The target is a UbiC transcription regulator-associated domain-containing protein from Alphaproteobacteria.

Target sequence: MLGVYAFFRLERIGGGGLPSADVLSVERLPKPADLPQFGGAGEAHRIRRLRRLDGEPAAVEEIWLDVSRAERLKRQDLSESLYLHYRLALGFSIVRAEDHVAVAPAPDWAPLEFRPPPGTVVGFIERIAWAGDGASAEYSRSWFDPGAARYVTRFR

Starting binder: MEEKYDKLSPEKKRIFDHLMRVLGKLSVPDKEAKEVAREFFDALRKEKDIDEAYDEYWRILEY

Backbone model:
Amino acid sequence: MLGVYAFFRLERIGGGGLPSADVLSVERLPKPADLPQFGGAGEAHRIRRLRRLDGEPAAVEEIWLDVSRAERLKRQDLSESLYLHYRLALGFSIVRAEDHVAVAPAPDWAPLEFRPPPGTVVGFIERIAWAGDGASAEYSRSWFDPGAARYVTRFR
Amino acid sequence: MEEKYDKLSPEKKRIFDHLMRVLGKLSVPDKEAKEVAREFFDALRKEKDIDEAYDEYWRILEY
């Protein structure tokens, strides 16, 4: 029983919520020095998204995908499940993740639809994710509105 | 699959329909998309607990 991706999900207050996202930006950038070590390349794709649950804003995300996993990303492929896109289009699967759950100020780049103003302390999740070849592939940060959503994991 | 779809609860139909929209948006080969849809449909039919259905859906769609 290895439900790696089963422990990272946001649910509406009261449960459930079908996820979707608006892509805010996609850029290929040198990895900032303050990120944890992940992947082997000097650059990553930085993807910023507004996450929604049943259409309602719930979180903003900043995802860094090591460029060895894809030379280019198309914005149109990033508004839904990234891990499904990775598996079906990019040819690798995320098989392991490590989540660190905390609180942090909402980022300055969050759109107004993400209701907590910049600087408001909100829920915060950092993740490193590993591909099936044993290498770390992705580092991400998620800020979630605790008035809209909860971080949920269920053990069976 | 069509007759068995009609037997899904309304919430399970909503979940499956959402997956189909996601797969329709991704630039993936049809064969792979159909396999994902079929595997999820079979799992969804078996789950009695709606929370378990959401767990399986999230497992497929987690990024």
């Amino acid at each position: 029983m290895l439900g790696v991706y089963a422990f990272f999900r946001l649910e509406r207050i009261g449960g459930g919520g079908l996820p979707s996202a608006d892509v805010l930006s996609v850029e290929r950038l040198p990895k900032p020095a303050d990120l944890p070590q992940f992947g082997g390349a000097g650059e990553a794709h930085r993807i910023r998204r507004l996450r929604r649950l049943d259409g309602e804003p719930a979180a903003v995300e900043e995802i860094w995908l090591d460029v060895s996993r894809a030379e280019r990303l198309k914005r149109q492929d990033l508004s839904e499940s990234l891990y499904l896109h990775y598996r079906l289009a990019l040819g690798f699967s995320i098989v392991r993740a490590e989540d660190h759950v905390a609180v942090a100020p909402a980022p300055d780049w969050a759109p107004l639809e993400f209701r907590p103003p910049p600087g408001t302390v909100v829920g915060f999740i950092e993740r490193i994710a590993w591909a099936g070849d044993g290498a770390s592939a992705e580092y991400s940060r998620s800020w979630f509105d605790p008035g809209a959503a909860r971080y949920v994991t269920r053990f069976r | 699959m069509e007759e068995k779809y009609d037997k899904l609860s309304p919430e399970k139909k909503r979940i499956f329909d959402h997956l189909m929209r996601v797969l329709g948006k991704l630039s993936v080969p049809d064969k792979e998309a159909k396999e994902v849809a079929r595997e999820f449909f079979d799992a969804l039919r078996k789950e009695k607990d709606i929370d378990e259905a959401y767990d399986e859906y999230w497992r497929i769609l987690e990024y």

All structures and binding effects here are predictions, drawn from modelled interfaces rather than measured.

In the first round, E62→G is expected to improve binding. In the binder's tail, the glutamate rests against the target's Y83, whereas glycine only grazes F7, Y83 and R127. No firm contact is gained, so the benefit may come from less bulk or a freer backbone. This design becomes the template for further edits.

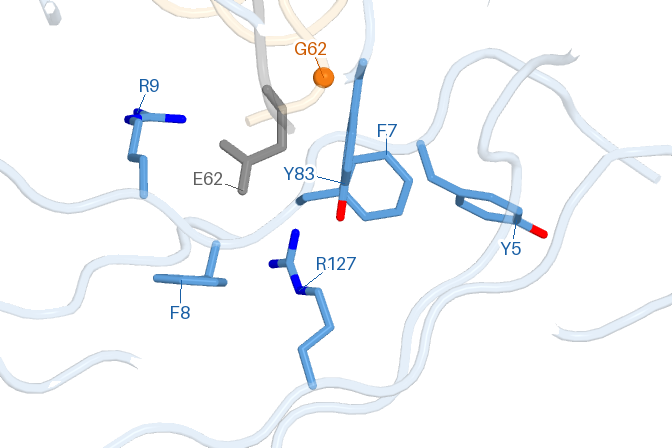
E62→G near the target's F7, Y83 and R127, with the old side chain gray, the new one orange and target residues blue. Throughout, dashed lines are the polar contacts of just the one model drawn; the text counts only contacts that most of the models share.

Introducing V28→I + D51→M + L61→M decreases predicted affinity. Binder M51 reaches the target's G16 and R154, but I28 gives up the target's A89 and M61 its P19. Those losses may outweigh the gain, though no single edit can be blamed. The template stays.

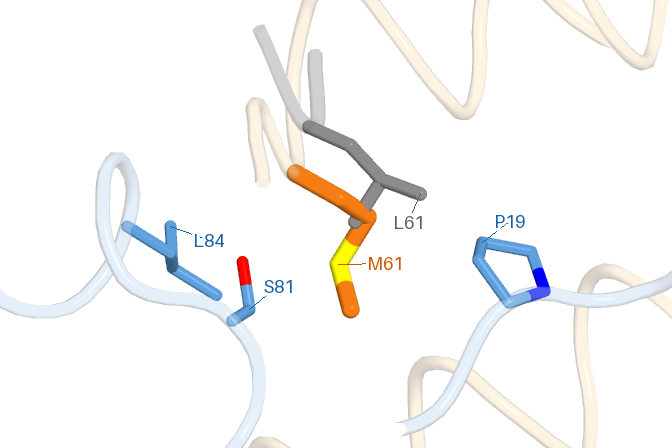
L61→M with the target's P19, S81 and L84.

The model estimates that L23→E + E32→A diminishes binding, and it cannot place the binder reliably. Both original residues only brush the target's L88, with L23 also near L84. Putting a charge beside those leucines could be costly, but the pair is dropped without either edit being tested alone.

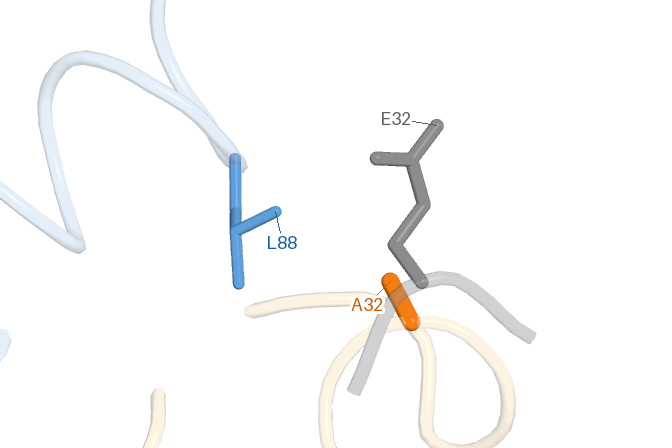
E32→A beside the target's L88.

Applied to the template, E32→D + Y54→F + Y63→I disfavors binding in the prediction. Binder D32 remains peripheral, and F54 adds contact with the target's R9. At the binder's tip, isoleucine loses the tyrosine's hydrogen bond to the target's E61, gaining a backbone bond to R51. A greasy side chain may suit this charged spot poorly. None of the three is kept.

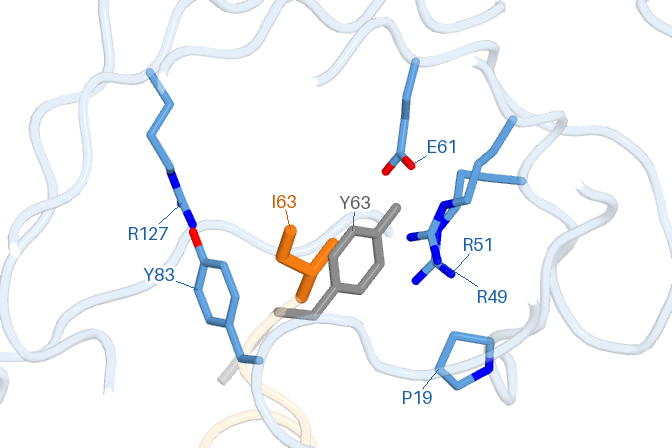
Y63→I among the target's R49, R51, E61, Y83 and R127.

Predicted affinity for the W58→R variant goes down. The tryptophan, on the binder's fourth helix, lies against the target's R9 and P19. Arginine instead forms a salt bridge with E11 and hydrogen bonds to the backbone of G16 and G17. Meanwhile, the binder's H18 and K25 lose packing, which may cancel those gains. Tryptophan stays in this template.

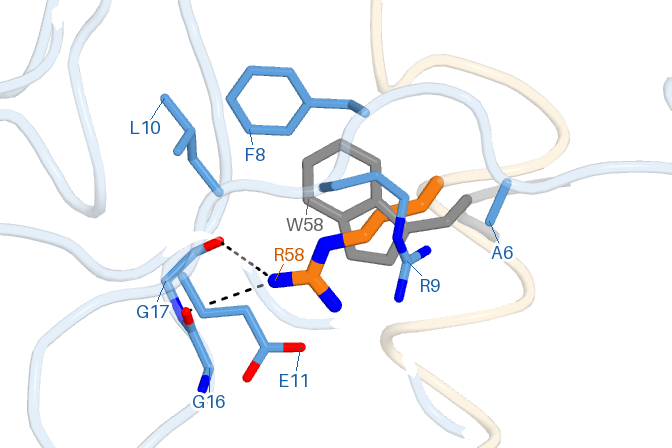
W58→R with the target's A6, F8, E11, G16 and G17.

If I had to sum up the prediction for V36→I in a word, it'd be neutral. Either side chain on the binder's third helix touches the target's L88, so the extra carbon finds no new partner. The template is unchanged.

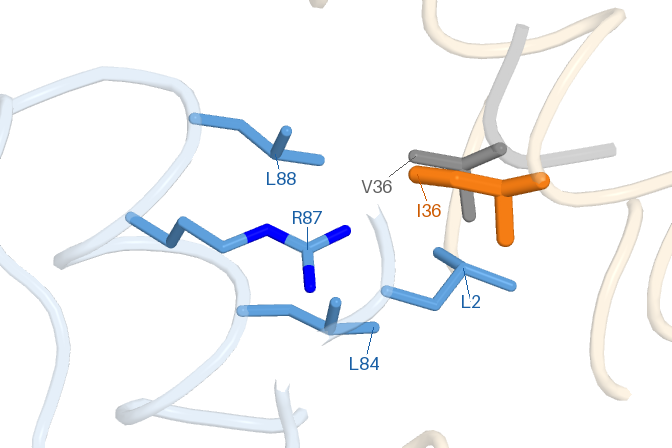
V36→I near the target's L2, L84, R87 and L88.

R14→F is expected to weaken binding, and leaves no dependable pose. This arginine on the binder's second helix does two jobs, leaning on the target's L18 and pairing with its D54. Phenylalanine could supply a greasy surface but not the charge, which is probably the trouble. Arginine stays.

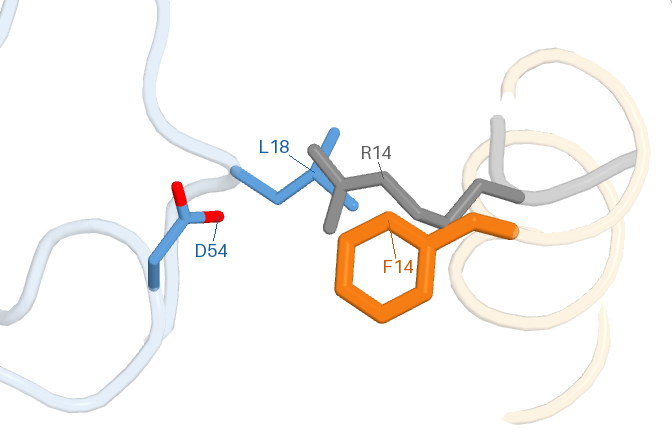
R14→F beside the target's L18 and D54.

Introducing G62→W lowers predicted affinity. The large ring reaches the target's L10, P19 and R51, but the binder's H18, K25 and S27 all lose contacts. Bulk in the tail seems to disturb the fit elsewhere, consistent with glycine also beating glutamate. Glycine is retained.

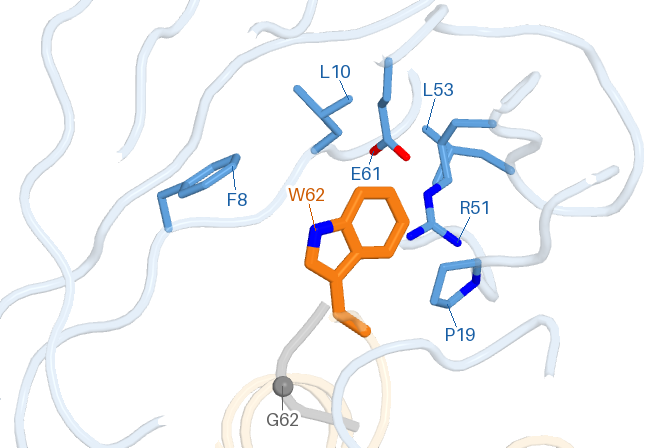
G62→W near the target's L10, P19 and R51, with the old binder laid onto the new pose.

The model estimates that L26→A + S27→G + Y63→R boosts binding. The pose shifts, and the two smaller residues let go of the target's H85 and D77. Binder R63 forms salt bridges with the target's E61 and E138, hydrogen bonds to S140 and S142, and backbone bonds to S81, L82 and Y83. That network plausibly offsets repulsion from the target's nearby R49, R51 and R127, though the credit belongs to the trio. All three enter the template.

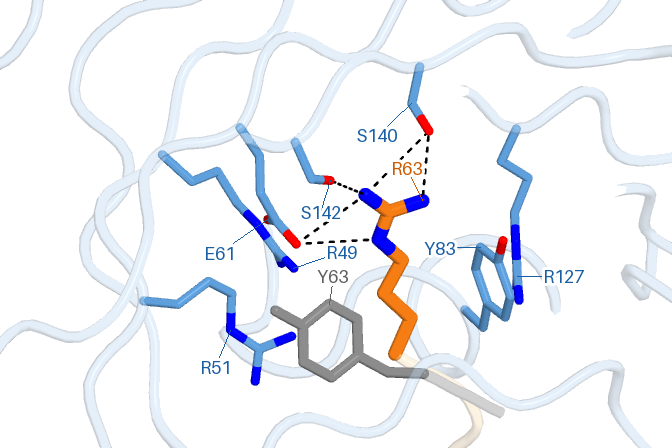
Y63→R among the target's E61, Y83, R127, S140 and S142.

Applied to this template, V36→I + Y57→L is predicted to favor binding. Binder position 36 trades the target's M1 for L2, while leucine at 57 keeps the tyrosine's contact with P19. Next door, the binder's W58 gains the target's L10 and R51. The hydrophobic surfaces may simply fit better, and since V36→I was previously tested in another pose, either edit could matter. Both are carried forward.

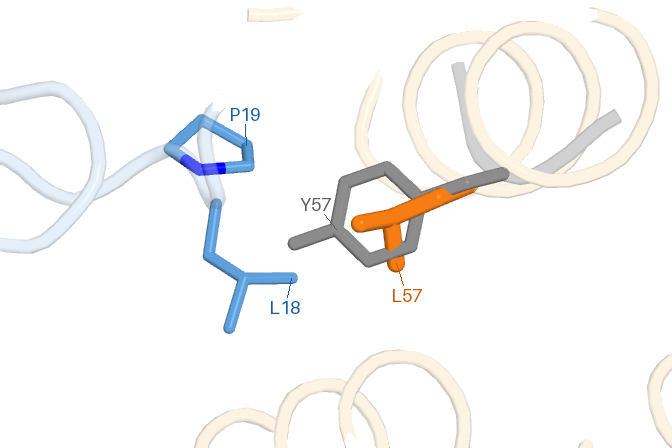
Y57→L against the target's L18 and P19.

Predicted affinity for the R14→L + E39→T + L61→F variant falls sharply, with no trustworthy pose. The original residues pair with the target's D54, hydrogen bond to its M1 backbone and hold its S81, respectively. Losing binder R14 fits the earlier phenylalanine result, but the other edits may contribute. The set is discarded.

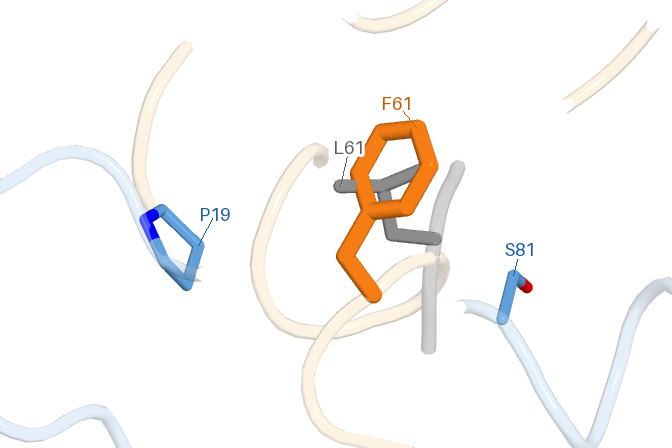
L61→F near the target's P19 and S81.

In a word, the forecast for E32→V is neutral. The binder's glutamate now forms a salt bridge with the target's R87, while valine makes no lasting contact. That bridge appears dispensable, as exposed ion pairs often are. The template keeps its glutamate.

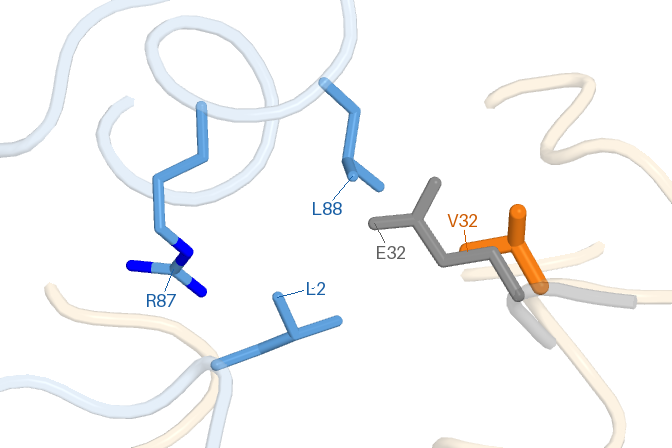
E32→V near the target's L2, R87 and L88.

K25→D + I60→S is expected to weaken binding greatly, and the model finds no convincing placement. Binder K25 only skims the target's E80, and I60 its G3, so direct contacts explain little. Aspartate might repel E80, and both replacements might destabilize their helices. Neither is kept.

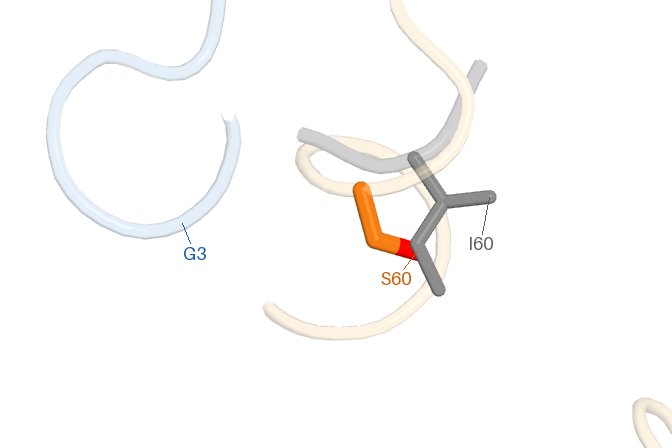
I60→S beside the target's G3.

Introducing R59→A leaves predicted affinity about the same. The binder's arginine lies along the target's M1, G3 and F7, with a backbone bond to V4, whereas alanine makes only glancing contact. The long side chain apparently adds little here, and the template stands.

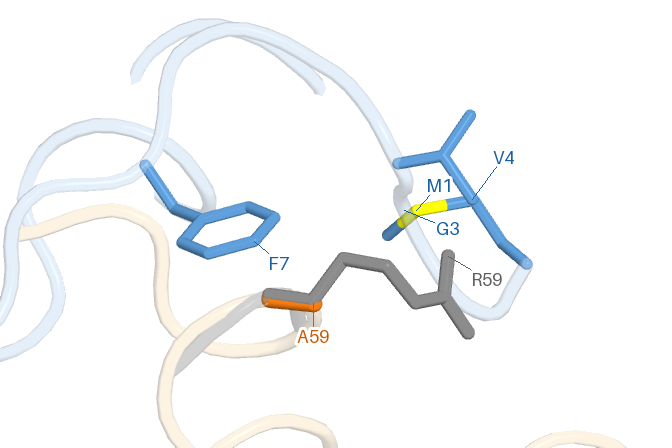
R59→A with the target's M1, G3, V4 and F7.

The model estimates that Y54→F + L57→F diminishes binding substantially. Both positions keep their partners, the target's G16, G17 and L18 for the first and P19 for the second. Elsewhere, the binder's E32, I36 and W58 lose contacts. Crowding at 57 or the missing hydroxyl at 54 could be responsible, but the contacts don't settle it. Both are dropped.

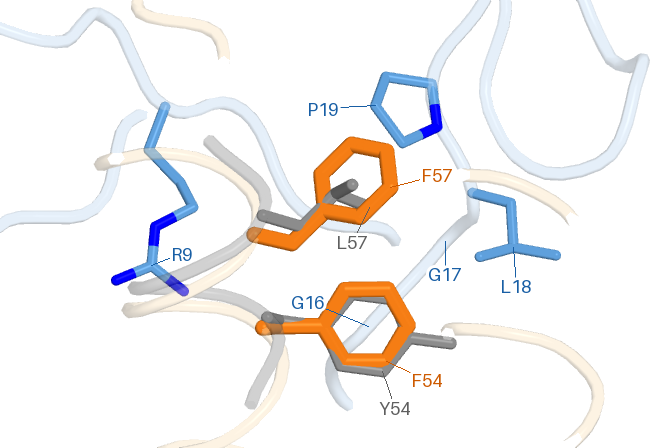
Y54→F + L57→F along the target's G16, G17, L18 and P19.

Applied to the current template, W58→R is predicted to favor binding. Arginine gives up broad packing across the target's F7 to L10, P19 and R51. It again pairs with E11, but now hydrogen bonds to the backbone of F8 and L10, while binder R63 gains bonds to the target's E61 and Y83. The same edit fared worse earlier, so its value seems to depend on the pose and neighbors that have since changed. It joins the template.

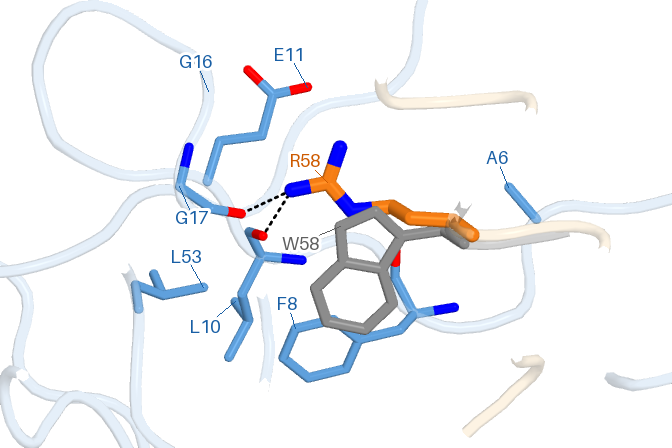
W58→R with the target's A6, F8, L10 and E11.

Predicted affinity for the M20→V + E39→D + R59→A variant drops steeply. Binder position 20 has no stable target contact either way, and D39 loses a faint one. The pose shifts, breaking binder R14's bridge to the target's D54 and binder H18's packing against P19. R59→A alone was tolerated on an earlier template, but its share here is unclear. The template stays.

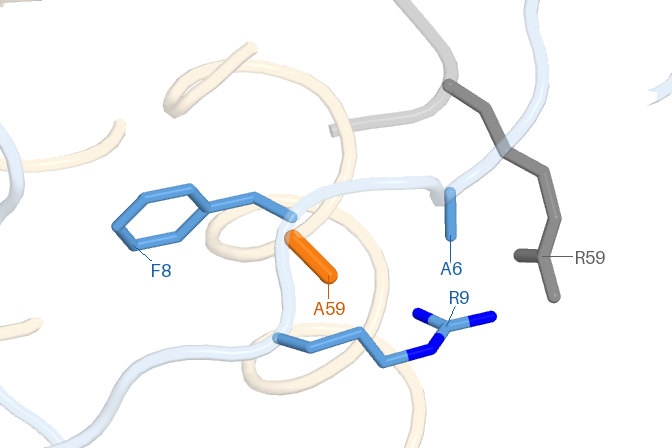
R59→A near the target's A6, F8 and R9, with the old binder laid onto the new pose.

My short summary of the prediction for H18→M is much worse. The binder's histidine touches the target's L18 and P19 and hydrogen bonds to the P19 backbone. Methionine keeps only L18, and its side chain cannot donate that bond. The polar ring looks like an anchor, and it is retained.

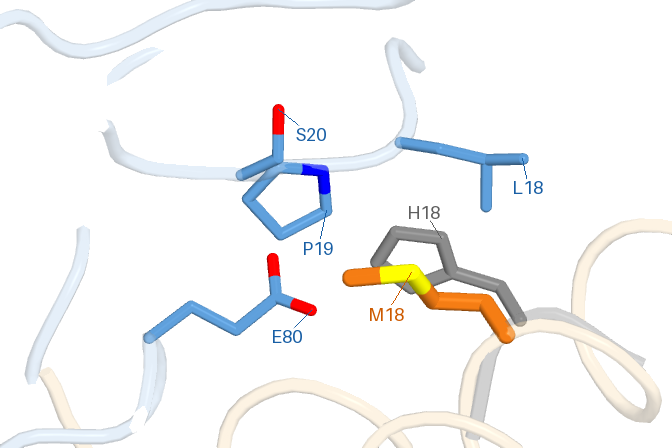
H18→M with the target's L18, P19, S20 and E80.

I50→D + R59→A is expected to weaken binding considerably. Neither residue at binder position 50 holds the target, so aspartate may act by upsetting the binder's own packing. The pose moves, A59 settles against the target's A6 and F8, and binder H18 loses its packing on P19. The two effects can't be separated, and neither edit is adopted.

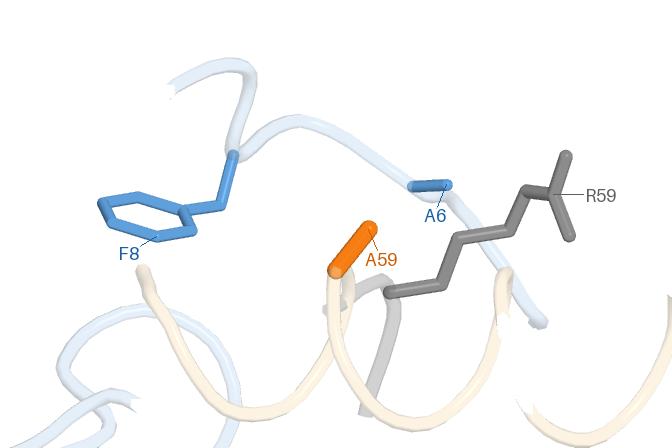
R59→A near the target's A6 and F8, with the old binder laid onto the new pose.

The best design overall carries L26→A + S27→G + V36→I + Y57→L + W58→R + E62→G + Y63→R. Its predicted binding is far better than the starting binder's, and its interface is modelled with confidence.

Final binder: MEEKYDKLSPEKKRIFDHLMRVLGKAGVPDKEAKEIAREFFDALRKEKDIDEAYDELRRILGR

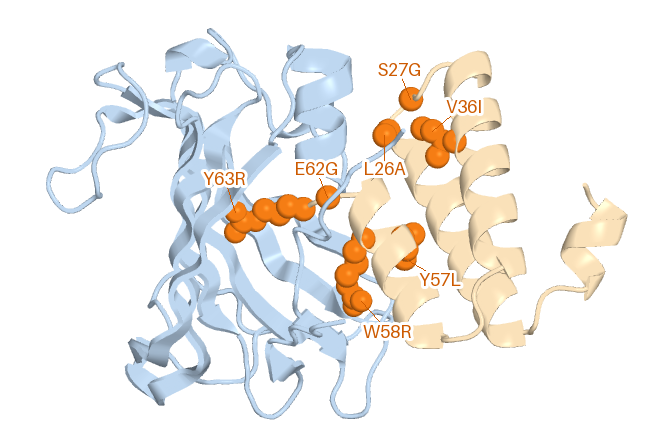
The final complex, with the target pale blue, the binder pale orange and side chains that differ from the start as orange spheres.

So what does this target want? The predictions favor arginine at binder position 14, reaching the target's D54, and histidine at 18, bonding to the P19 backbone. Both also cover the target's L18, as does binder Y54. In the tail, they favor glycine at 62, followed by an arginine that reaches the target's E61 and E138, although that arginine was only tested alongside other edits. Arginine at binder position 58 suits the target's E11 and nearby backbone, but helped only on the later template.

Modest hydrophobic side chains at binder positions 28, 36 and 61 complete the fit against the target's L88, L2 and S81, with leucine also favored at 57 as part of a pair. Binder positions 32 and 59 each tolerated a lone substitution. The predictions argue against hydrophobic replacements at 14 and 18 and against bulk at 62. They also suggest caution with new acids at 23, 25 and 50, each of which appeared in a combination that fared worse.